Mutations in a nanobody modelled against a bacterial HTH merR-type domain-containing protein

Target sequence: MKRYSIDTLIEILDVRPSFIKRLEQAEIILPMVQGKETFYTEYDIGMLLLAKDLKEMGINLAGIEVILEMRERMLTIRKEADDILYRLLKYIYENIKKDRRRWKTHER

Starting nanobody (VHH) sequence: EVQLVESGGGLVQPGGSLRLSCAASGVTGTPPIAGWFRQAPGKGREFVATHKYSGGNYRTNYADSVKGRFTISRDNAGNSVYLQMNSLRAEDTAVYYCLFIAKVYGSDELAAVYWGQGTQVTVSS

The two are predicted to dock like this:
């Protein structure tokens, strides 16, 4: 997993540290902490890029926070739906193979 | 699949010029960000320049150590990035890496960062 420092993000994205800090305070950006070192991932870069695009569209910071929070909630709902679908498919698969026999080792 | 191909490095005397090129293939649309970093032996990777498209315009940013000597640009499609290096100095000797940040449509990650393999620039008498 590629790690990026805050200085690298500022240089690449041309954003103020306060912009990043505001999104961290809103828990929209969750930097990783290892020891005393804080670093960011490609996911954080994507979120920051989206936030910057919204700002350039004229959306104020409060609105950006709402939009990004709503996005995160929608992704959580989708992930939960995917998990439910996976569990259902696993259940169907196990029941189609007939009751597992002690001596059979096919498909698990 | 995105691939980056860097070229243009080499050996040059102080005061000379080189032009680095980096071509991205497999990228959908114009990457919002392209740039260059460099790494001298035994040192960390250092920012050199970025080229950012936003709102139909572009902005460039340079490290203070190269400002006025280096110029970053892109082709019309935005999938190739160039670094024109003039008035080269010994301290510019490094491996230069290109960078693209692309938006990833239909993905939870939203963006991907692509790094080149690097091209050597050596400034020596």
């Amino acid at each position: 997993m590629k790690r990026y420092s805050i200085d690298t993000l500022i240089e690449i994205l041309d954003v103020r540290p306060s912009f990043i800090k505001r999104l961290e305070q809103a828990e929209i950006i969750l930097p990783m902490v290892q020891g005393k070192e804080t670093f960011y991932t490609e996911y954080d870069i994507g979120m920051l890029l989206l936030a910057k695009d919204l700002k350039e569209m004229g959306i104020n910071l409060a609105g950006i926070e709402v939009i990004l929070e709503m996005r995160e909630r929608m992704l959580t709902i989708r992930k939960e739906a995917d998990d439910i679908l996976y569990r259902l498919l696993k259940y169907i698969y196990e029941n189609i193979k007939k009751d597992r026999r002690r001596w059979k080792t096919h498909e698990r | 699949e995105v691939q980056l191909v860097e070229s243009g490095g080499g050996l040059v005397q102080p005061g000379g010029s080189l032009r680095l090129s980096c071509a991205a293939s497999g990228v959908t649309g114009t990457p919002p960000i392209a740039g260059w970093f460099r790494q001298a032996p035994g040192k960390g990777r250092e920012f050199v320049a970025t080229h950012k498209y936003s709102g139909g315009n572009y902005r460039t940013n340079y490290a203070d150590s190269v400002k006025g000597r280096f110029t970053i640009s892109r082709d019309n499609a935005g999938n190739s990035v160039y670094l024109q290096m003039n008035s080269l100095r010994a301290e510019d000797t490094a491996v230069y890496y290109c960078l693209f940040i692309a938006k990833v449509y239909g993905s939870d990650e939203l963006a991907a960062v692509y790094w080149g393999q690097g091209t050597q620039v050596t400034v020596s008498s």

The site comprised helical target residues from T8 to L13, E42 to M57 and R71 to R78, together with loop residues K2, Y4 and D14. In the starting complex, binder residues I33, F37, T50, L99 and I101 gathered around target I12. CDR2 faced target D14, K52 and E56, while CDR3 ran from target E42 and D53 across to R71 and R78.

All structures and outcomes reported here were predicted by a structural model and were not verified by measurement. Residues were numbered sequentially along each chain, without an antibody numbering scheme. Every mutation was in the binder, and each candidate was made from and compared with the parent sequence, the best design up to that point.

1. Introduced into the parent sequence, K52I produced a predicted gain in binding. Binder K52, in CDR2, had held its positive charge close to that of target K52. The isoleucine removed this pairing and rested against target D14. Relief of electrostatic repulsion was the likely benefit, outweighing the loss of contact between binder I101 and target I12. K52I was carried forward.

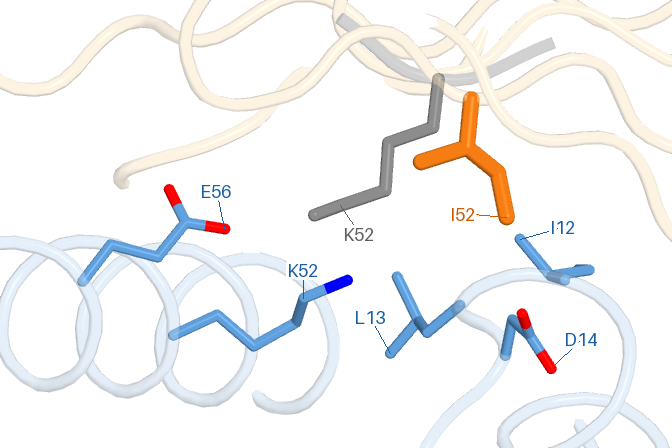
K52I with target I12, L13, D14, K52 and E56, showing the old side chain in gray, the new one in orange and target residues in blue. The close-ups each come from a single predicted structure, whose polar contacts are dashed; some don't hold up in repeat predictions, and the text doesn't count them.

2. With I101T, binding was expected to be poorer. Binder I101, in CDR3, had lain against target I45, whereas the threonine only grazed target I45 and L49. A shorter, more polar side chain probably suited these aliphatic neighbours less well. The parent sequence was retained.

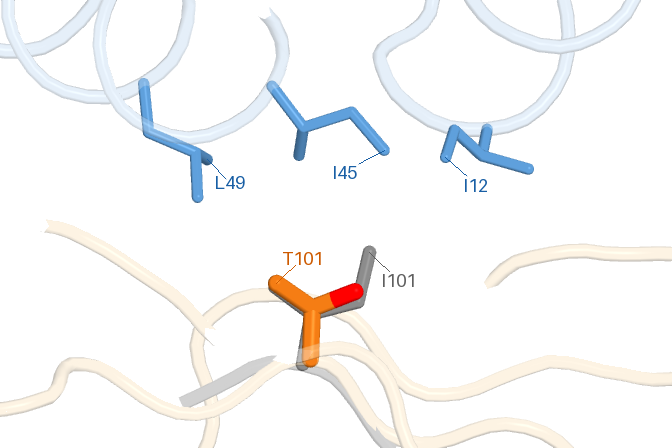
I101T with target I12, I45 and L49.

3. Relative to the parent sequence, S54P/Y105E/S107R gave a roughly equivalent predicted binder. Proline at CDR2 position 54 lacked the hydroxyl with which serine had hydrogen-bonded to target E56. In CDR3, neither residue at 105 held a steady contact, and R107 brushed target L75 and D82 where serine had brushed target R71. The salt bridge from binder D108 to target R78 also disappeared. The contacts did not explain why these losses cost so little, and the set was not adopted.

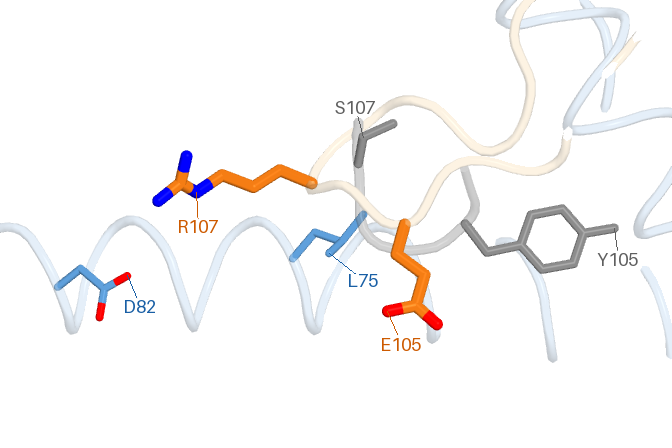
S107R and Y105E with target L75 and D82, the old binder laid onto the new pose.

4. In the parent sequence, I52E produced no net change in predicted binding. The glutamate exchanged contact with target D14 for a salt bridge to target K52. Binder R59 lost its salt bridge to target D14, while binder D108 gained one to target K79. Because hydrophobic and acidic residues performed alike at position 52, the earlier gain probably came mainly from removing the lysine. I52 was kept.

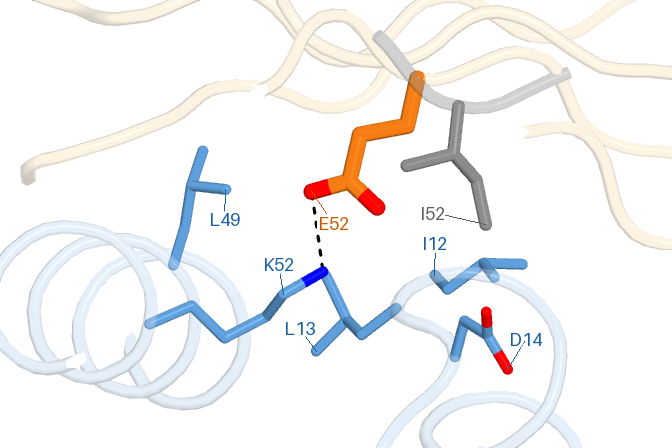
I52E with target I12, L13, D14, L49 and K52.

5. When G55S was made, predicted binding was comparable. At this CDR2 position, glycine and serine both made only marginal contact with target E56, so the added hydroxyl found no steady partner. The parent sequence stood.

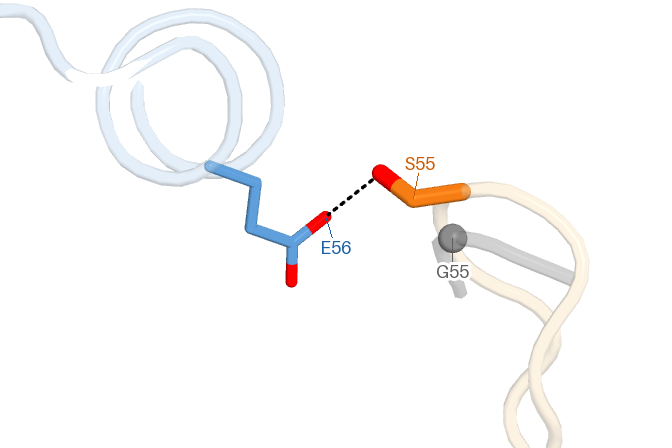
G55S with target E56.

6. Compared with the parent sequence, S54A/Y105I/V113R made the nanobody a far poorer predicted binder, and it could not be placed on the target with confidence. Binder S54 had hydrogen-bonded to target E56, Y105 had lacked a steady contact, and V113, in CDR3, had nestled against target Y4 and E42. Since candidate 3 had tolerated other changes at 54 and 105, a long, charged arginine in the valine's place was the most plausible cause, although it was not tested alone. The set was discarded.

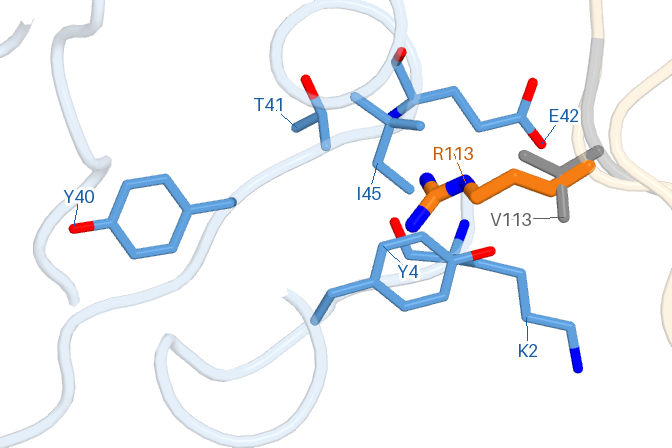
V113R with target K2, Y4, Y40, T41, E42 and I45, the variant laid onto the earlier design's pose.

7. R59N, introduced into the parent sequence, left predicted binding about the same. Binder R59, in CDR2, had formed a salt bridge with target D14 but also sat near the positive charge of target K52. Asparagine scarcely reached target D14. An attraction and a repulsion were thus removed together and may have cancelled. R59 was retained.

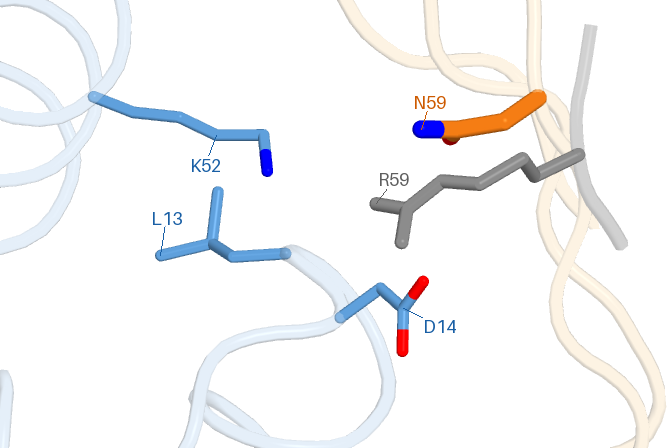
R59N with target L13, D14 and K52.

8. With I33T, binding was predicted to be better. Binder I33, in CDR1, had made nonpolar contact with target I12 and L13. Threonine stayed against target I12 and added a hydrogen bond to its backbone, suggesting that a small, branched side chain with a hydroxyl could serve both purposes. Binder I52 and I101 also closed onto target I12, and the like-charge pairing of binder R59 with target K52 disappeared. I33T entered the parent sequence.

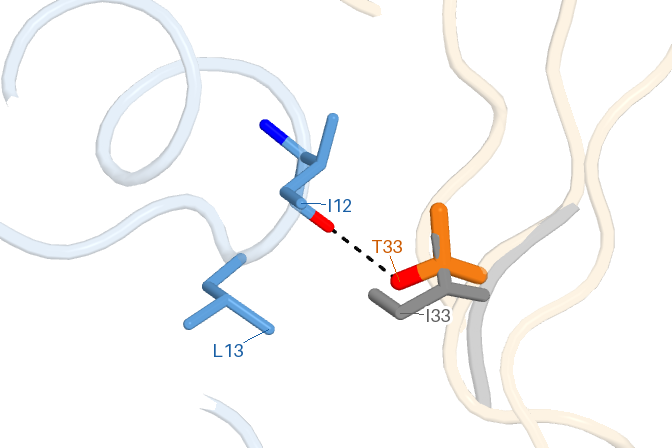
I33T with target I12 and L13.

9. Relative to the parent sequence, E109Q yielded an equivalent predicted binder. Binder E109, in CDR3, had skirted target E42, Y43, G46 and R71. The neutral glutamine settled against target Y43, but neither this contact nor removal of the charge brought an evident benefit. The mutation was not kept.

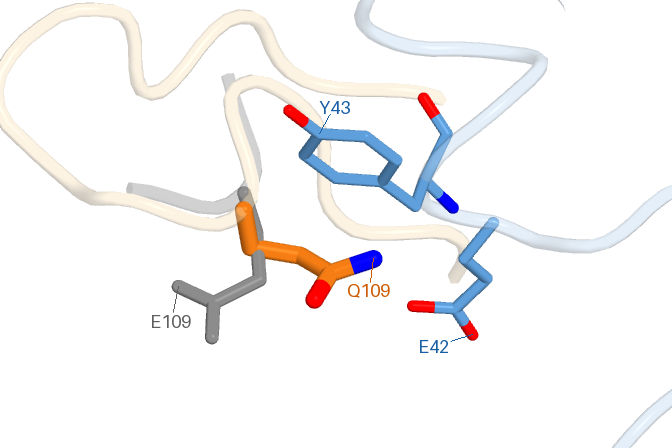
E109Q with target E42 and Y43.

10. Introduced together, G55S/D108L/A112P produced a large loss in predicted binding. Binder D108, in CDR3, had formed a salt bridge with target R78, a backbone hydrogen bond with target R71 and a contact with target L75. Leucine merely leaned against target R78. Binder S55 gained a hydrogen bond to target E56, and position 112 remained at the fringe of target E42. G55S alone had been neutral, which pointed to the lost aspartate or to a proline constraining CDR3, without distinguishing them. None was retained.

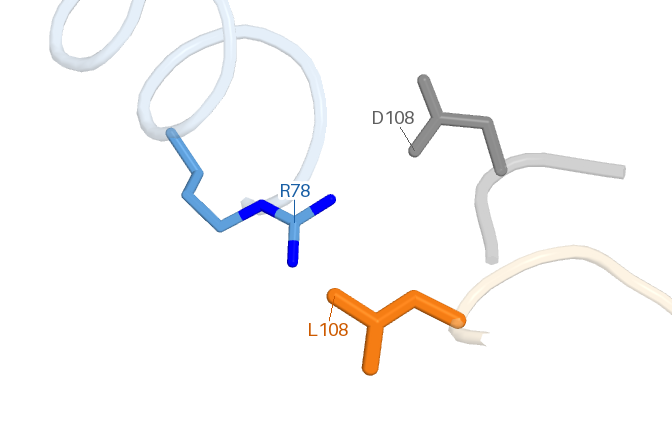
D108L with target R78, the old binder laid onto the new pose.

11. When P32V/G55L/G56T was made, binding was expected to be better. In CDR2, G55 had hardly reached target E56 and G56 had lacked a steady contact. Binder L55 now lay across target D53, E56 and M57, with a backbone hydrogen bond to E56, and binder T56 also hydrogen-bonded to target E56. In CDR1, V32 touched target L49 more lightly than proline had. The larger CDR2 footprint was the likely source of the gain, although no mutation was isolated. All three were carried forward.

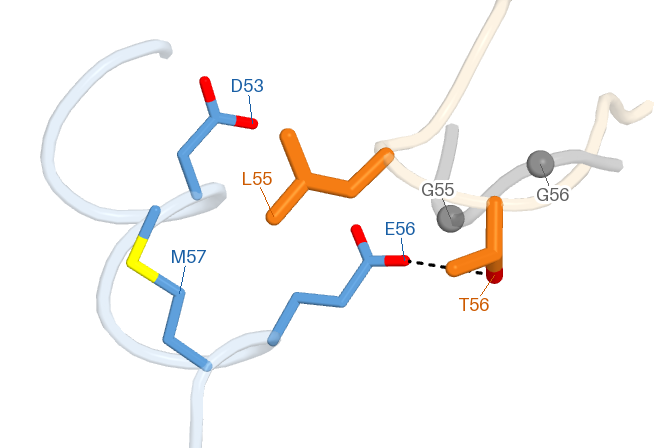
G55L and G56T with target D53, E56 and M57.

12. Against the new parent sequence, I101V/V104N/E109Q gave a similar predicted binder. Within CDR3, valine loosened the contact of position 101 with target I12, position 104 remained unengaged, and Q109 met target Y43. Binder V113 gained contacts with target K2 and Y4. Unlike the earlier threonine, valine kept position 101 nonpolar, which may explain its tolerance, though compensation by the other changes was possible. The parent sequence was unchanged.

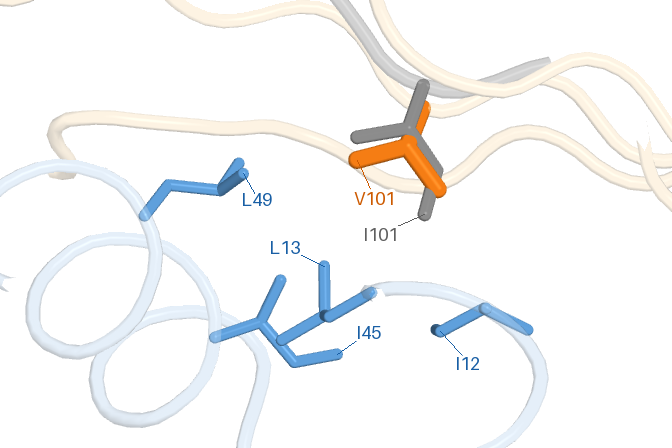
I101V with target I12, L13, I45 and L49.

13. Introduced alone into this parent sequence, E109Q again produced no net change in predicted binding. This time the glutamine only skimmed target E42, Y43 and G46, much as the glutamate had. Position 109 appeared peripheral, and E109 was kept.

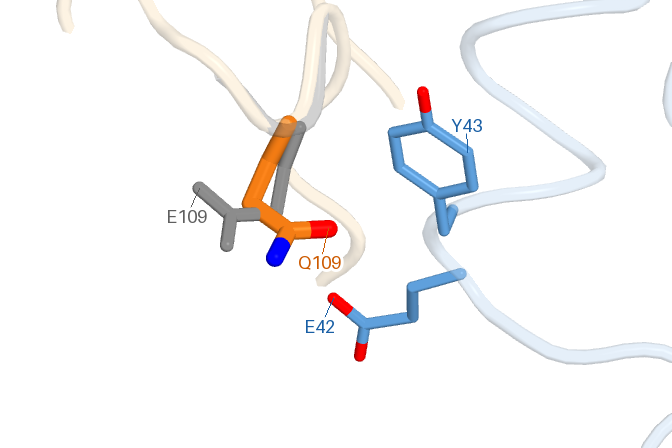
E109Q with target E42 and Y43.

14. With N57S, modelled binding was comparable. Neither side chain at this CDR2 position engaged the target steadily, and an added contact between binder Y105 and target D53 made no evident difference. The mutation was not adopted.

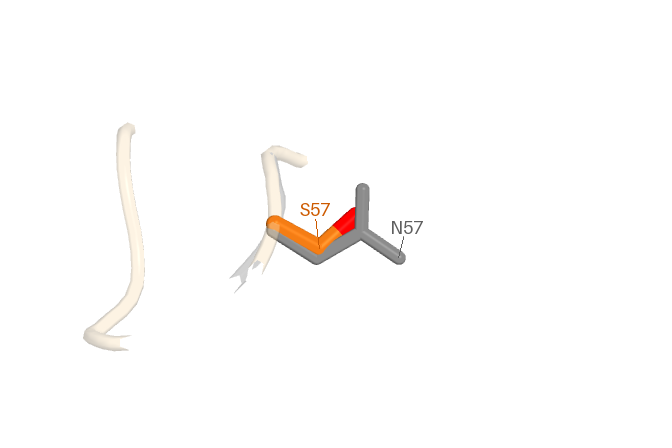
N57S, with no target residue close enough to be drawn.

15. Relative to the parent sequence, K103Y made the nanobody a poorer predicted binder. Binder K103, in CDR3, had formed a salt bridge with target D53. Tyrosine hydrogen-bonded to target D53 and to the backbone of target L49, and also rested on L49, but binder Y105 lost its own hydrogen bond to target D53. The new contacts apparently could not replace the charge pairing and the neighbouring bond. K103 was retained.

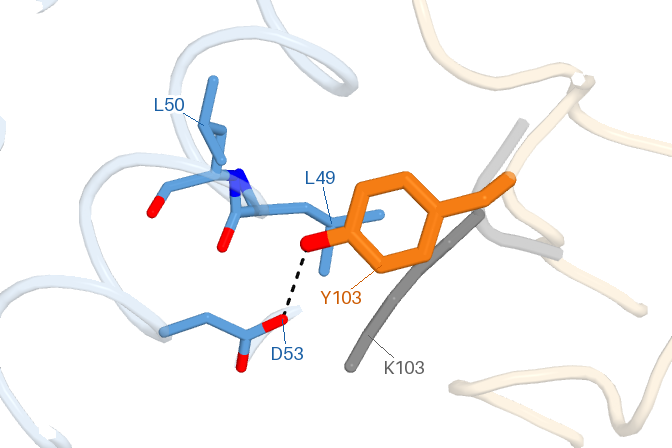
K103Y with target L49, L50 and D53.

16. G106A produced no net change in the predicted binding of the parent sequence. Neither residue at this CDR3 position held a steady target contact, and the loop seemed to accommodate the added methyl group. The glycine was kept.

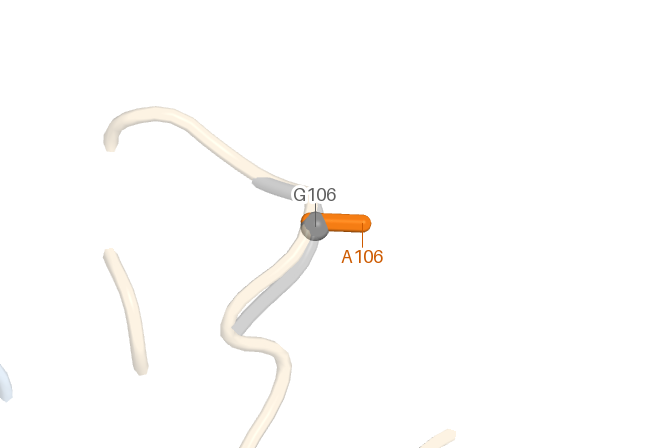
G106A, with no target residue close enough to be drawn.

17. When T50K/Y105N/D108F was made, binding was predicted to be far poorer. Binder Y105 had by now come to lie on target L50, hydrogen-bonding to target D53 and the backbone of target L49 and L50; asparagine kept none of this. Binder F108 preserved the backbone bond to target R71 and touched target L75, but could not form the salt bridge with target R78. In CDR2, K50 retained the hydrogen bond to the backbone of target E11, while binder T33 and I52 lost their packing against target I12. Any of the three mutations could have contributed, and all were discarded.

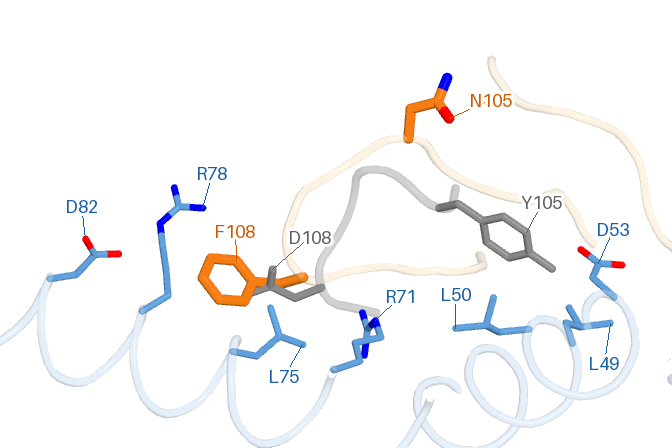
D108F and Y105N with target L49, L50, D53, R71, L75, R78 and D82.

18. Compared with the parent sequence, T50Y gave a far poorer predicted binder. Like threonine, tyrosine hydrogen-bonded to the backbone of target E11, and it added further polar and packing contact with that residue. However, binder F37 lost contact with target T8, and binder I52 with target I12 and L13. The bulky ring probably kept its neighbours from seating on this helix, as the long lysine may have done in candidate 17. T50 was kept.

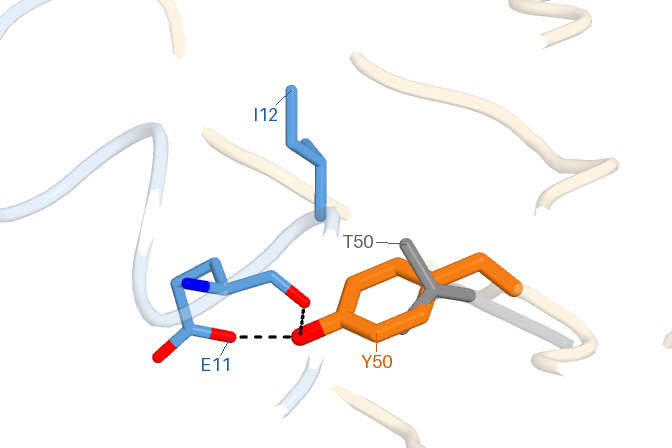
T50Y with target E11 and I12.

19. Introduced into the parent sequence, P31I/I52V/E109Q left predicted binding essentially unchanged. Position 31, in CDR1, made no steady contact, and position 109 stayed marginal. Binder V52 gave up target I12 but still met target L13 and D14, consistent with several residues other than lysine being acceptable there. The set was not adopted.

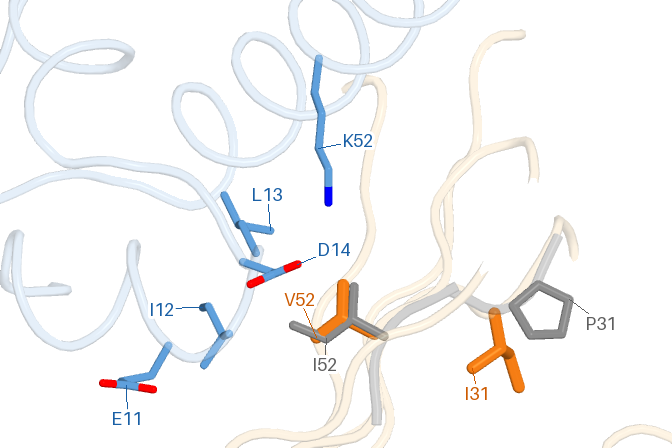
I52V and P31I with target E11, I12, L13, D14 and K52.

The best design overall was candidate 11, which carried P32V/I33T/K52I/G55L/G56T. It was predicted to bind far better than the starting nanobody, and its interface was modelled with confidence.

Final sequence: EVQLVESGGGLVQPGGSLRLSCAASGVTGTPVTAGWFRQAPGKGREFVATHIYSLTNYRTNYADSVKGRFTISRDNAGNSVYLQMNSLRAEDTAVYYCLFIAKVYGSDELAAVYWGQGTQVTVSS

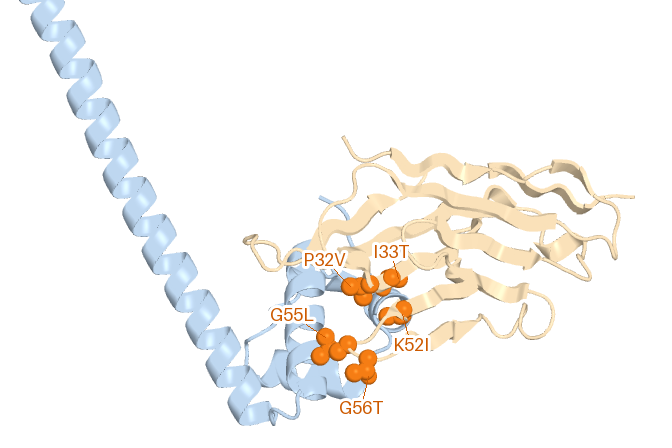
The whole final complex, with the target in pale blue, the binder in pale orange and side chains that differ from the start as orange spheres.

Taken together, the predictions favored a close-fitting, largely nonpolar surface around target I12, supplied by binder F37, I52, L99 and I101. Threonines at binder positions 33 and 50 added hydrogen bonds to the backbone of target I12 and E11. Bulk at 50 and a polar threonine at 101 were disfavored even though the former made new contacts. Position 52 accepted aliphatic or acidic residues, but lysine, facing target K52, was best avoided.

Around target D53, E56 and M57, the predictions favored a positive charge at binder 103 and, as part of a combined change, leucine at 55 with a hydrogen-bonding threonine at 56. Binder L110 covered target G46, M47, L50 and R71, and framework W115 engaged target K2 and Y4, though neither was varied. Retaining Y105, D108 and a compact nonpolar residue at 113 appeared prudent, with the caveat that these were changed only in combinations, and that candidate 3 tolerated losing both Y105, then unengaged, and the D108 salt bridge. The substitutions tried at binder positions 31, 57, 59, 104, 106 and 109 offered no predicted advantage.